User: The target is an archaeal Trm112p-like protein: MMFRLMDLLACPICKSFPLKLLIFKKGESRKVGKPPKCEEYCGYDGKSVSELDRLHCDICAKVEIIDGMLICPSCGRWYPIEEEIPRMMPDEFREKDEELKFLKKHASAIPSEILMNGKPFHL

The starting minibinder is: QTLLELLQNAYRAYQAGDYESPDLSRANLRRVLTMSGAEWQEVMRDAKSDEERQEAFDNRAALLKAF

Backbone model:
């Protein structure tokens, strides 16, 4: 997942935008080509594009988010990022045992509110 | 155009490196990458085989990884 995807992603349930990003593992991006420009939200700086005097898109484009979590600040749902892919799925497409396994794997890096009260699954 | 067709066209434009395609517009990508349960059911209904269903999942995952 690239930081710029934060300018696109909304909660599949409540459509809230932007989402909160937690990074558990990152690496160097090997992607090539000219990505579209961010229009509303800078995922790299964690701010609206309009609030920034300068963008660092050349640095941003070198980072790959390998593992992490997306959190909806409106409804408290979370979405795993695994192997560079954010799993942006509605509740009916999520499997409880796999989702709990993800929470246990990253428990030390996940806020207690999400770990204990997060939706659709928590410990 | 169905949501399945929008998704598959976005994937084809990405594979072709056609980043200026309307199929890779911010609005279209947001729609196909943030589908609701009802929208996913529409895609699964419009797919004509288990192979097409799996292709839709794989192609969307590839777009999420790419962007």
């Amino acid at each position: 997942m690239m930081f710029r995807l934060m300018d696109l992603l909304a909660c599949p349930i409540c459509k809230s935008f932007p989402l909160k990003l937690l990074i558990f593992k990152k690496g160097e991006s090997r992607k090539v080509g000219k990505p579209p420009k961010c229009e509303e939200y800078c995922g790299y700086d964690g701010k609206s594009v309009s609030e920034l005097d300068r963008l660092h898109c050349d640095i941003c484009a070198k980072v790959e988010i390998i593992d992490g979590m997306l959190i909806c600040p409106s409804c408290g749902r979370w979405y795993p990022i695994e192997e560079e892919i954010p799993r942006m799925m509605p509740d009916e497409f999520r499997e409880k045992d796999e989702e709990l396994k993800f929470l246990k794997k990253h428990a030390s890096a996940i806020p207690s509110e999400i770990l204990m009260n997060g939706k659709p699954f928590h410990l | 155009q169905t949501l399945l067709e929008l998704l598959q066209n976005a994937y084809r434009a990405y594979q072709a490196g056609d980043y200026e395609s309307p199929d890779l517009s911010r609005a279209n990508l947001r729609r196909v990458l943030t589908m609701s349960g009802a929208e996913w059911q529409e895609v699964m209904r419009d797919a004509k085989s288990d192979e097409e269903r799996q292709e839709a999942f794989d192609n969307r995952a590839a777009l999420l990884k790419a962007f």

Where do they meet?

Model: Binder helix 2 lies against target L8, with binder R26 forming salt bridges to target D7 and E40. The following loop meets target A10 and K15. Binder helix 3 sets W40 against target M89, P90 and F93, while helix 4 runs along target E84 to M89. All structures and outcomes here are computed, not measured. Each trial is compared with the parent, the best design so far.

User: The binder's terminal F67 rests on target P36 and has a backbone hydrogen bond with L5. Briefly: F67W and predicted binding?

Model: No real effect, so F67 stays. Tryptophan touches target L5, L8 and P36 but loses the hydrogen bond, perhaps an even trade.

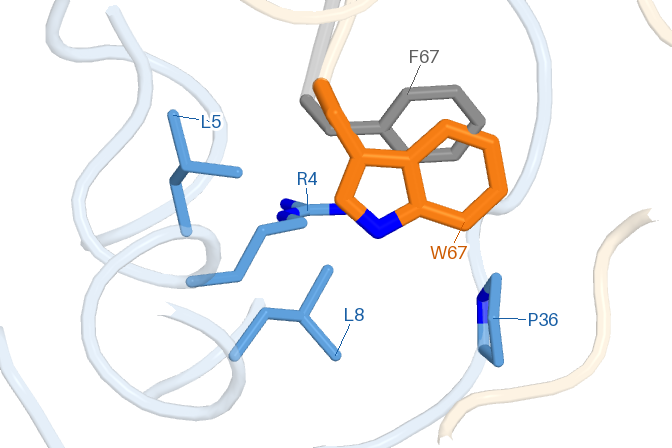
F67W beside target L5, L8 and P36, with the old side chain gray, the new one orange and target residues blue. Each close-up shows one of several predicted models, with close polar atoms joined by dashes; the text follows the consensus of the predictions, so the two can differ.

User: In binder helix 3, G37 grazes target P90, E92 and F93, while binder Q41 and loop residue D23 make no lasting contact. Is the D23E, G37A, Q41E variant expected to keep, gain or lose binding?

Model: Likely to keep it, and the parent stands. Binder A37 settles on target P90, and neither glutamate engages. Binder R30 gains a salt bridge to target E40, while binder F67 loses its backbone bond.

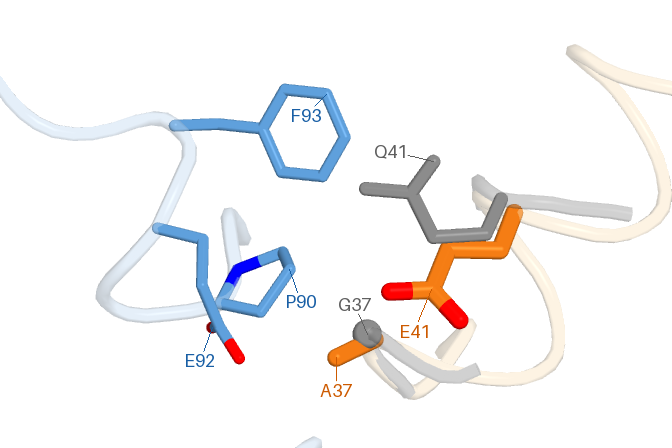
G37A and Q41E with target P90, E92 and F93.

User: Binder L64, in helix 4, leans on target P86. True or false: with L64Q, predicted binding falls below the parent's.

Model: True, it is predicted to bind less well. Glutamine still touches target P86 and even hydrogen-bonds to its backbone, but that probably fails to repay moving a polar amide from water into greasy surroundings. L64 stays.

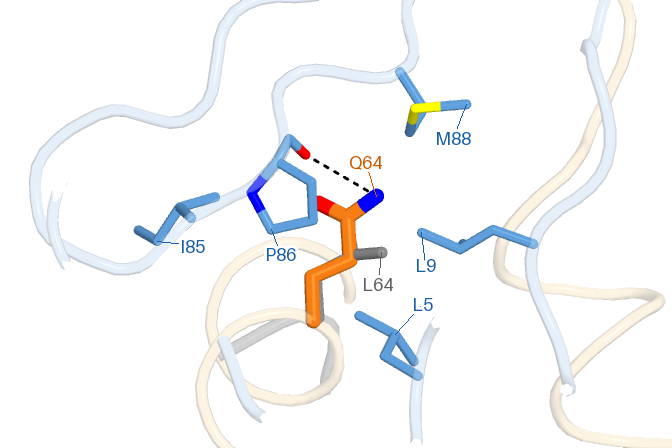
L64Q among target L5, L9, I85, P86 and M88.

User: Binder loop residue T34 touches target L9 and A10, and its backbone bonds to K15. Is T34S, together with D23E and G37A, favourable for binding?

Model: Yes, it is predicted to be favourable, and all three swaps enter the parent. Binder S34 touches target A10 and hydrogen-bonds to its backbone. The binder's A37 contact and R30 salt bridge reappear, E23 stays unengaged, and F67 leaves target P36. The earlier combination was neutral, which suggests the smaller serine helps by placing its hydroxyl better, though that variant also carried Q41E.

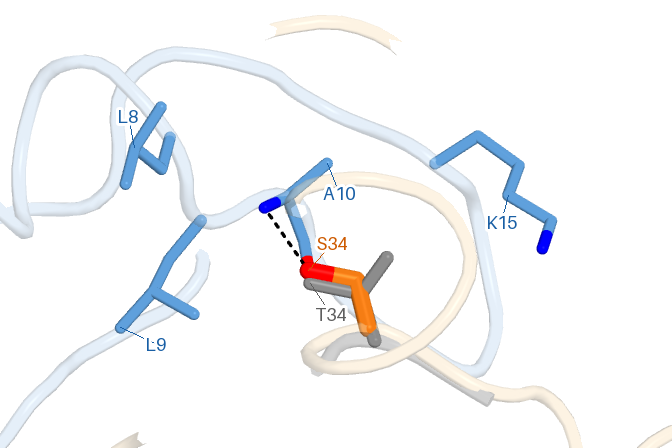
T34S beside target L8, L9, A10 and K15.

User: Binder A61, in helix 4, contacts target I85. Indicate whether A61F raises, lowers or preserves binding.

Model: It preserves predicted binding, so A61 remains. The ring reaches target M89 as well as I85, and binder helix 2 gains contacts. Losses elsewhere, including binder E39's salt bridge to target K15, may cancel the benefit.

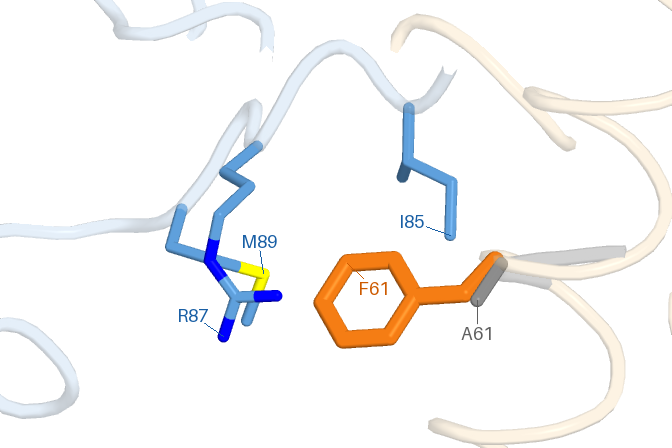
A61F with target I85, R87 and M89.

User: Besides its salt bridges, binder R26 bonds to target D7's backbone and lies against L8, E39 and E40. Is the R26Y variant predicted to bind more strongly?

Model: No, it is predicted to bind more weakly, and R26 stays. Tyrosine hydrogen-bonds to target D7 and E40, but the salt bridges vanish, as do hydrogen bonds from binder R30 and F67. This acidic patch seems to prefer a positive charge.

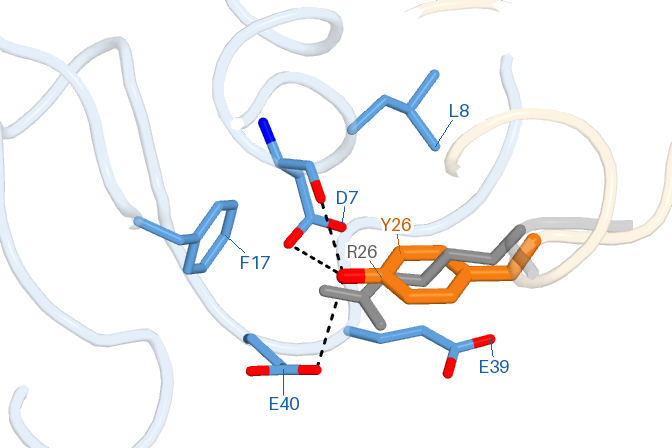
R26Y near target D7, L8, E39 and E40.

User: Binder R30, also in helix 2, touches target L8, bonds to its backbone and pairs with E40. Briefly: R30F and predicted binding?

Model: Essentially no effect, so the parent is unchanged. The ring lies on target L8, A10 and F17. That nonpolar contact may offset the lost polar bonds, which include binder R26's salt bridge to target E40.

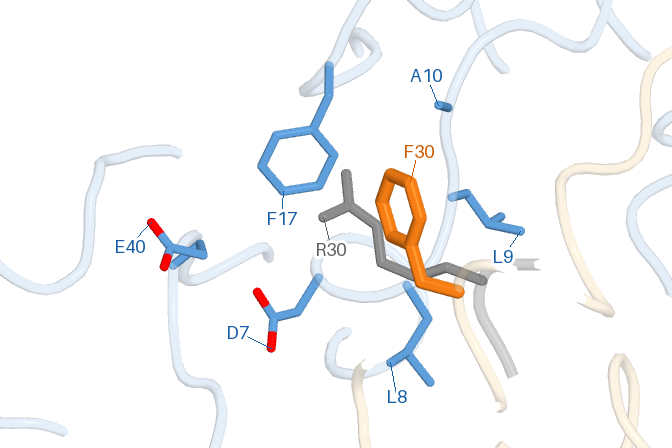
R30F among target L8, A10, F17 and E40.

User: Back at binder R26, the partner of target D7 and E40, is R26F expected to keep, gain or lose binding?

Model: Likely to lose binding, so it is dropped. Phenylalanine touches target D7, L8 and E39 without hydrogen bonds or salt bridges. As with tyrosine, a ring appears to be a poor substitute for the charge.

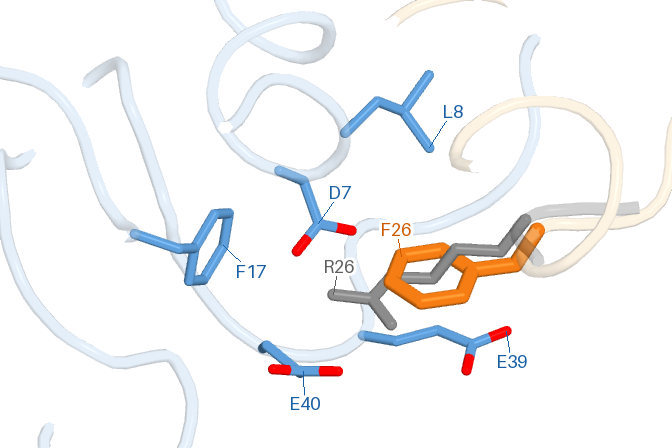
R26F near target D7, L8, E39 and E40.

User: In binder helix 4, R60 bonds to target M88's backbone, while A61 and L64 touch target I85 and P86 respectively. True or false: with R60W, A61W and L64Q, predicted binding falls below the parent's.

Model: True, it is predicted to bind far less well, and the parent stands. No reliable bound arrangement emerges, so new contacts cannot be read. L64Q is unfavourable alone, and neighbouring tryptophans may add crowding, but their shares are unknown.

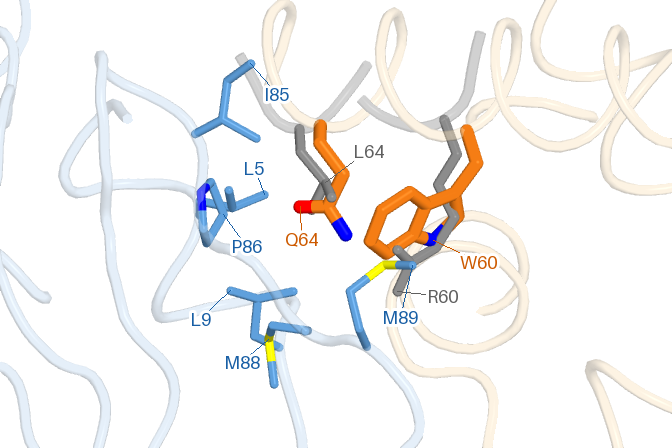
R60W and L64Q with target I85, P86, M88 and M89.

User: Binder S36, in the loop before helix 3, just brushes target P12 and K15. Is S36L a favourable swap?

Model: No, it is predicted to be strongly unfavourable, so S36 stays. The binder cannot be placed with confidence, leaving no contacts to explain why. Possibly this turn needs a small residue, or relies on serine to cap the helix.

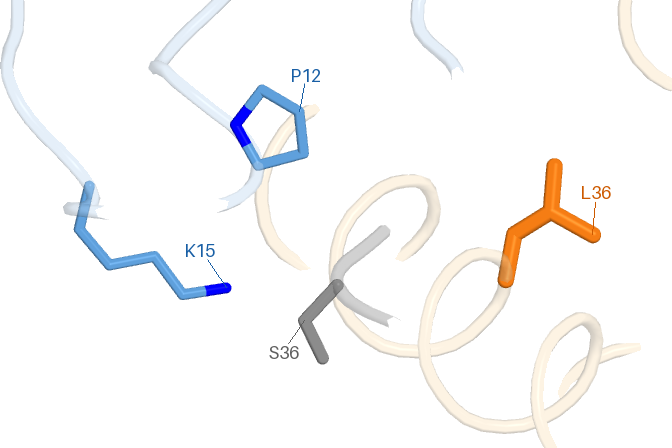
S36L laid onto the parent's pose, beside target P12 and K15.

User: Binder R60 lies against target M88 as well as bonding to its backbone. Indicate whether R60Q raises, lowers or preserves binding.

Model: It raises predicted binding and joins the parent. Glutamine only skims target M88 and M89, while binder L64 gains contact with target M88. Binder R30 and F67 lose hydrogen bonds, and A61 leaves target I85, so the contacts do not readily explain the gain. Perhaps the shorter side chain lets the leucine seat better.

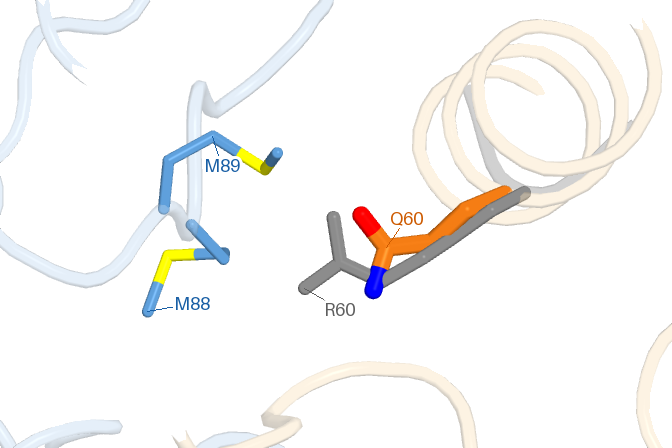
R60Q beside target M88 and M89.

User: Binder A37, in helix 3, sits on target P90. Is the A37I variant predicted to bind more strongly?

Model: No, it is predicted to bind far more weakly, and A37 stays. The binder shifts, with isoleucine meeting target P12 and M88 instead. Despite new contacts elsewhere, binder R26 loses its bond to target D7's backbone and its salt bridge to E40. The branched side chain probably lacks room in the original position.

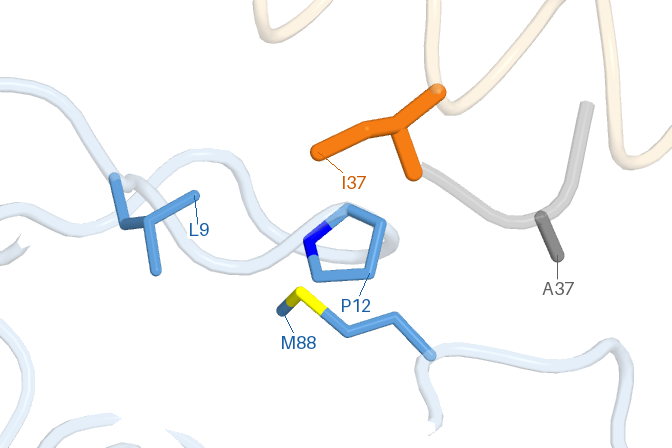
A37I near target L9, P12 and M88, with the old binder laid onto the new pose.

User: Binder R26 holds the acidic patch, its helix neighbour L29 touches target L8 and P36, and binder F57 in helix 4 touches target M89 and F93. Briefly: R26W, L29Y, F57Y and predicted binding?

Model: They impair it greatly, and none is kept. Binder W26 spreads over the patch and hydrogen-bonds to target D7, but forms no salt bridges. Binder Y29 retains only target L8, while Y57 keeps its predecessor's partners. Lost charge would fit the other R26 swaps, though this trial cannot separate the causes.

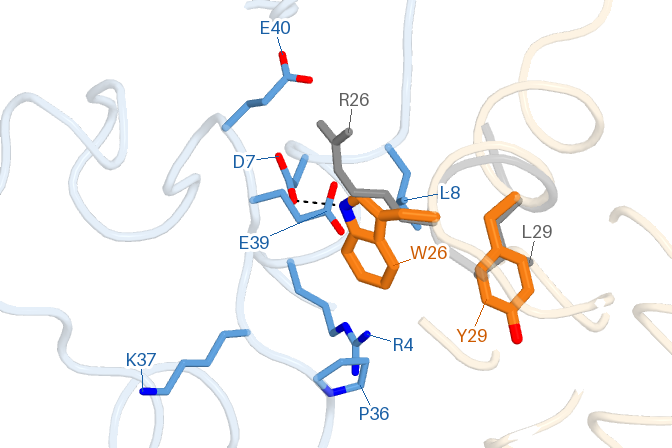
R26W and L29Y with target R4, D7, L8, P36, E39 and E40.

User: Binder A66, at the end of helix 4, scarcely reaches target K31. Is A66D expected to keep, gain or lose binding?

Model: Likely to keep it, so A66 remains. Aspartate touches target K31 without forming a salt bridge, and binder A61 and F67 pick up contacts with target I85 and L8. Nearby opposite charges may offer little when water can surround them.

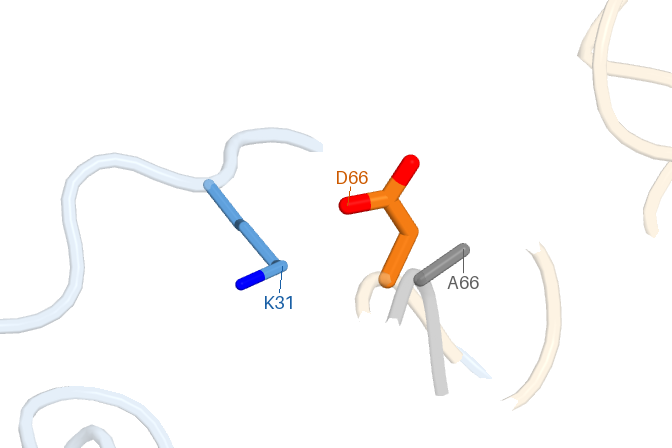
A66D beside target K31.

User: Binder Y14, in helix 1, has no stable contact with the target. True or false: with Y14Q, predicted binding falls below the parent's.

Model: False; it is predicted to bind better, and the swap is carried forward. Glutamine makes no stable contact either. Binder F67 gains a backbone hydrogen bond with target M2, so the effect may be indirect, but the contacts do not show how.

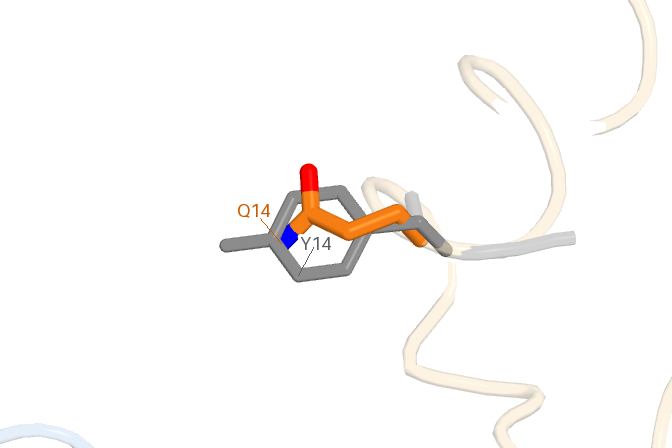
Y14Q, with no target residue close enough to draw.

User: Binder S36 lightly touches target P12, K15 and P90, binder Q41 grazes target E92 and F93, and binder L64 rests on target P86 and M88. Are S36Q, Q41V and L64T favourable together?

Model: No, they are predicted to be strongly unfavourable and are discarded. Binder Q36 presses on target P12 and K15 and bonds to I13's backbone, while binder V41 only brushes target F93. Binder T64 loses target M88, helix 2 loses target P36, and binder F67's backbone bond goes. Bulk at 36 and polarity at 64 both echo earlier trials, but neither is isolated here.

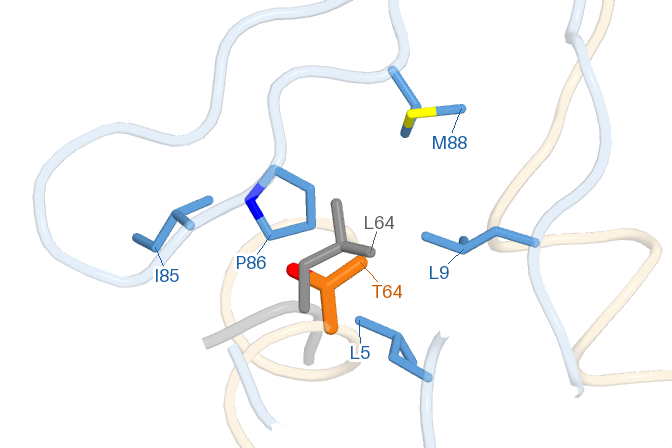
L64T among target L5, L9, I85, P86 and M88.

User: Which design is best overall?

Model: The one carrying Y14Q, D23E, T34S, G37A and R60Q. Its interface is modelled with confidence, and it is predicted to bind far better than the start.

Its sequence is: QTLLELLQNAYRAQQAGDYESPELSRANLRRVLSMSAAEWQEVMRDAKSDEERQEAFDNQAALLKAF

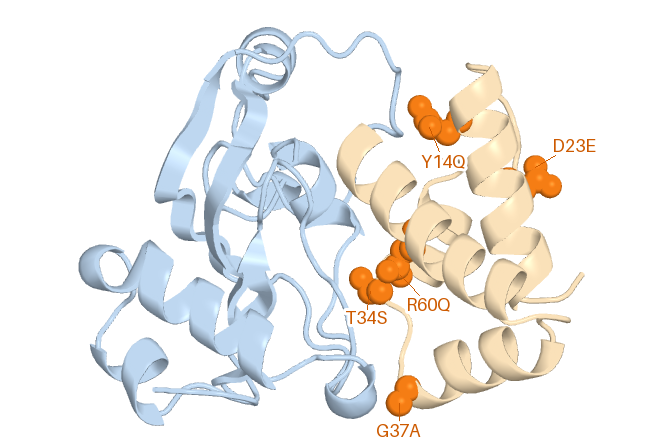
The final complex, with the target pale blue, the binder pale orange and side chains that differ from the start as orange spheres.

User: What does this target want from a binder?

Model: The predictions favour arginine at binder position 26, facing target D7, E39 and E40, and nonpolar leucine at 64, against target P86 and M88. They also favour small residues around the start of helix 3: serine at 34 bonding to target A10's backbone, serine at 36, and alanine or glycine at 37 beside target P90. Glutamine is preferred to the starting residues at 14 and 60, for uncertain reasons.

Binder L29 covers target L8 and P36, binder W40 and F57 cover target M89 and F93, and binder E39 pairs with target K15, though no trial probes these alone. Binder positions 30, 61, 66 and 67 tolerate the single swaps tried, without gain.

The predictions argue against aromatic rings at 26, bulk at 36 or 37, and polar residues at 64, even when such a swap offers a new hydrogen bond.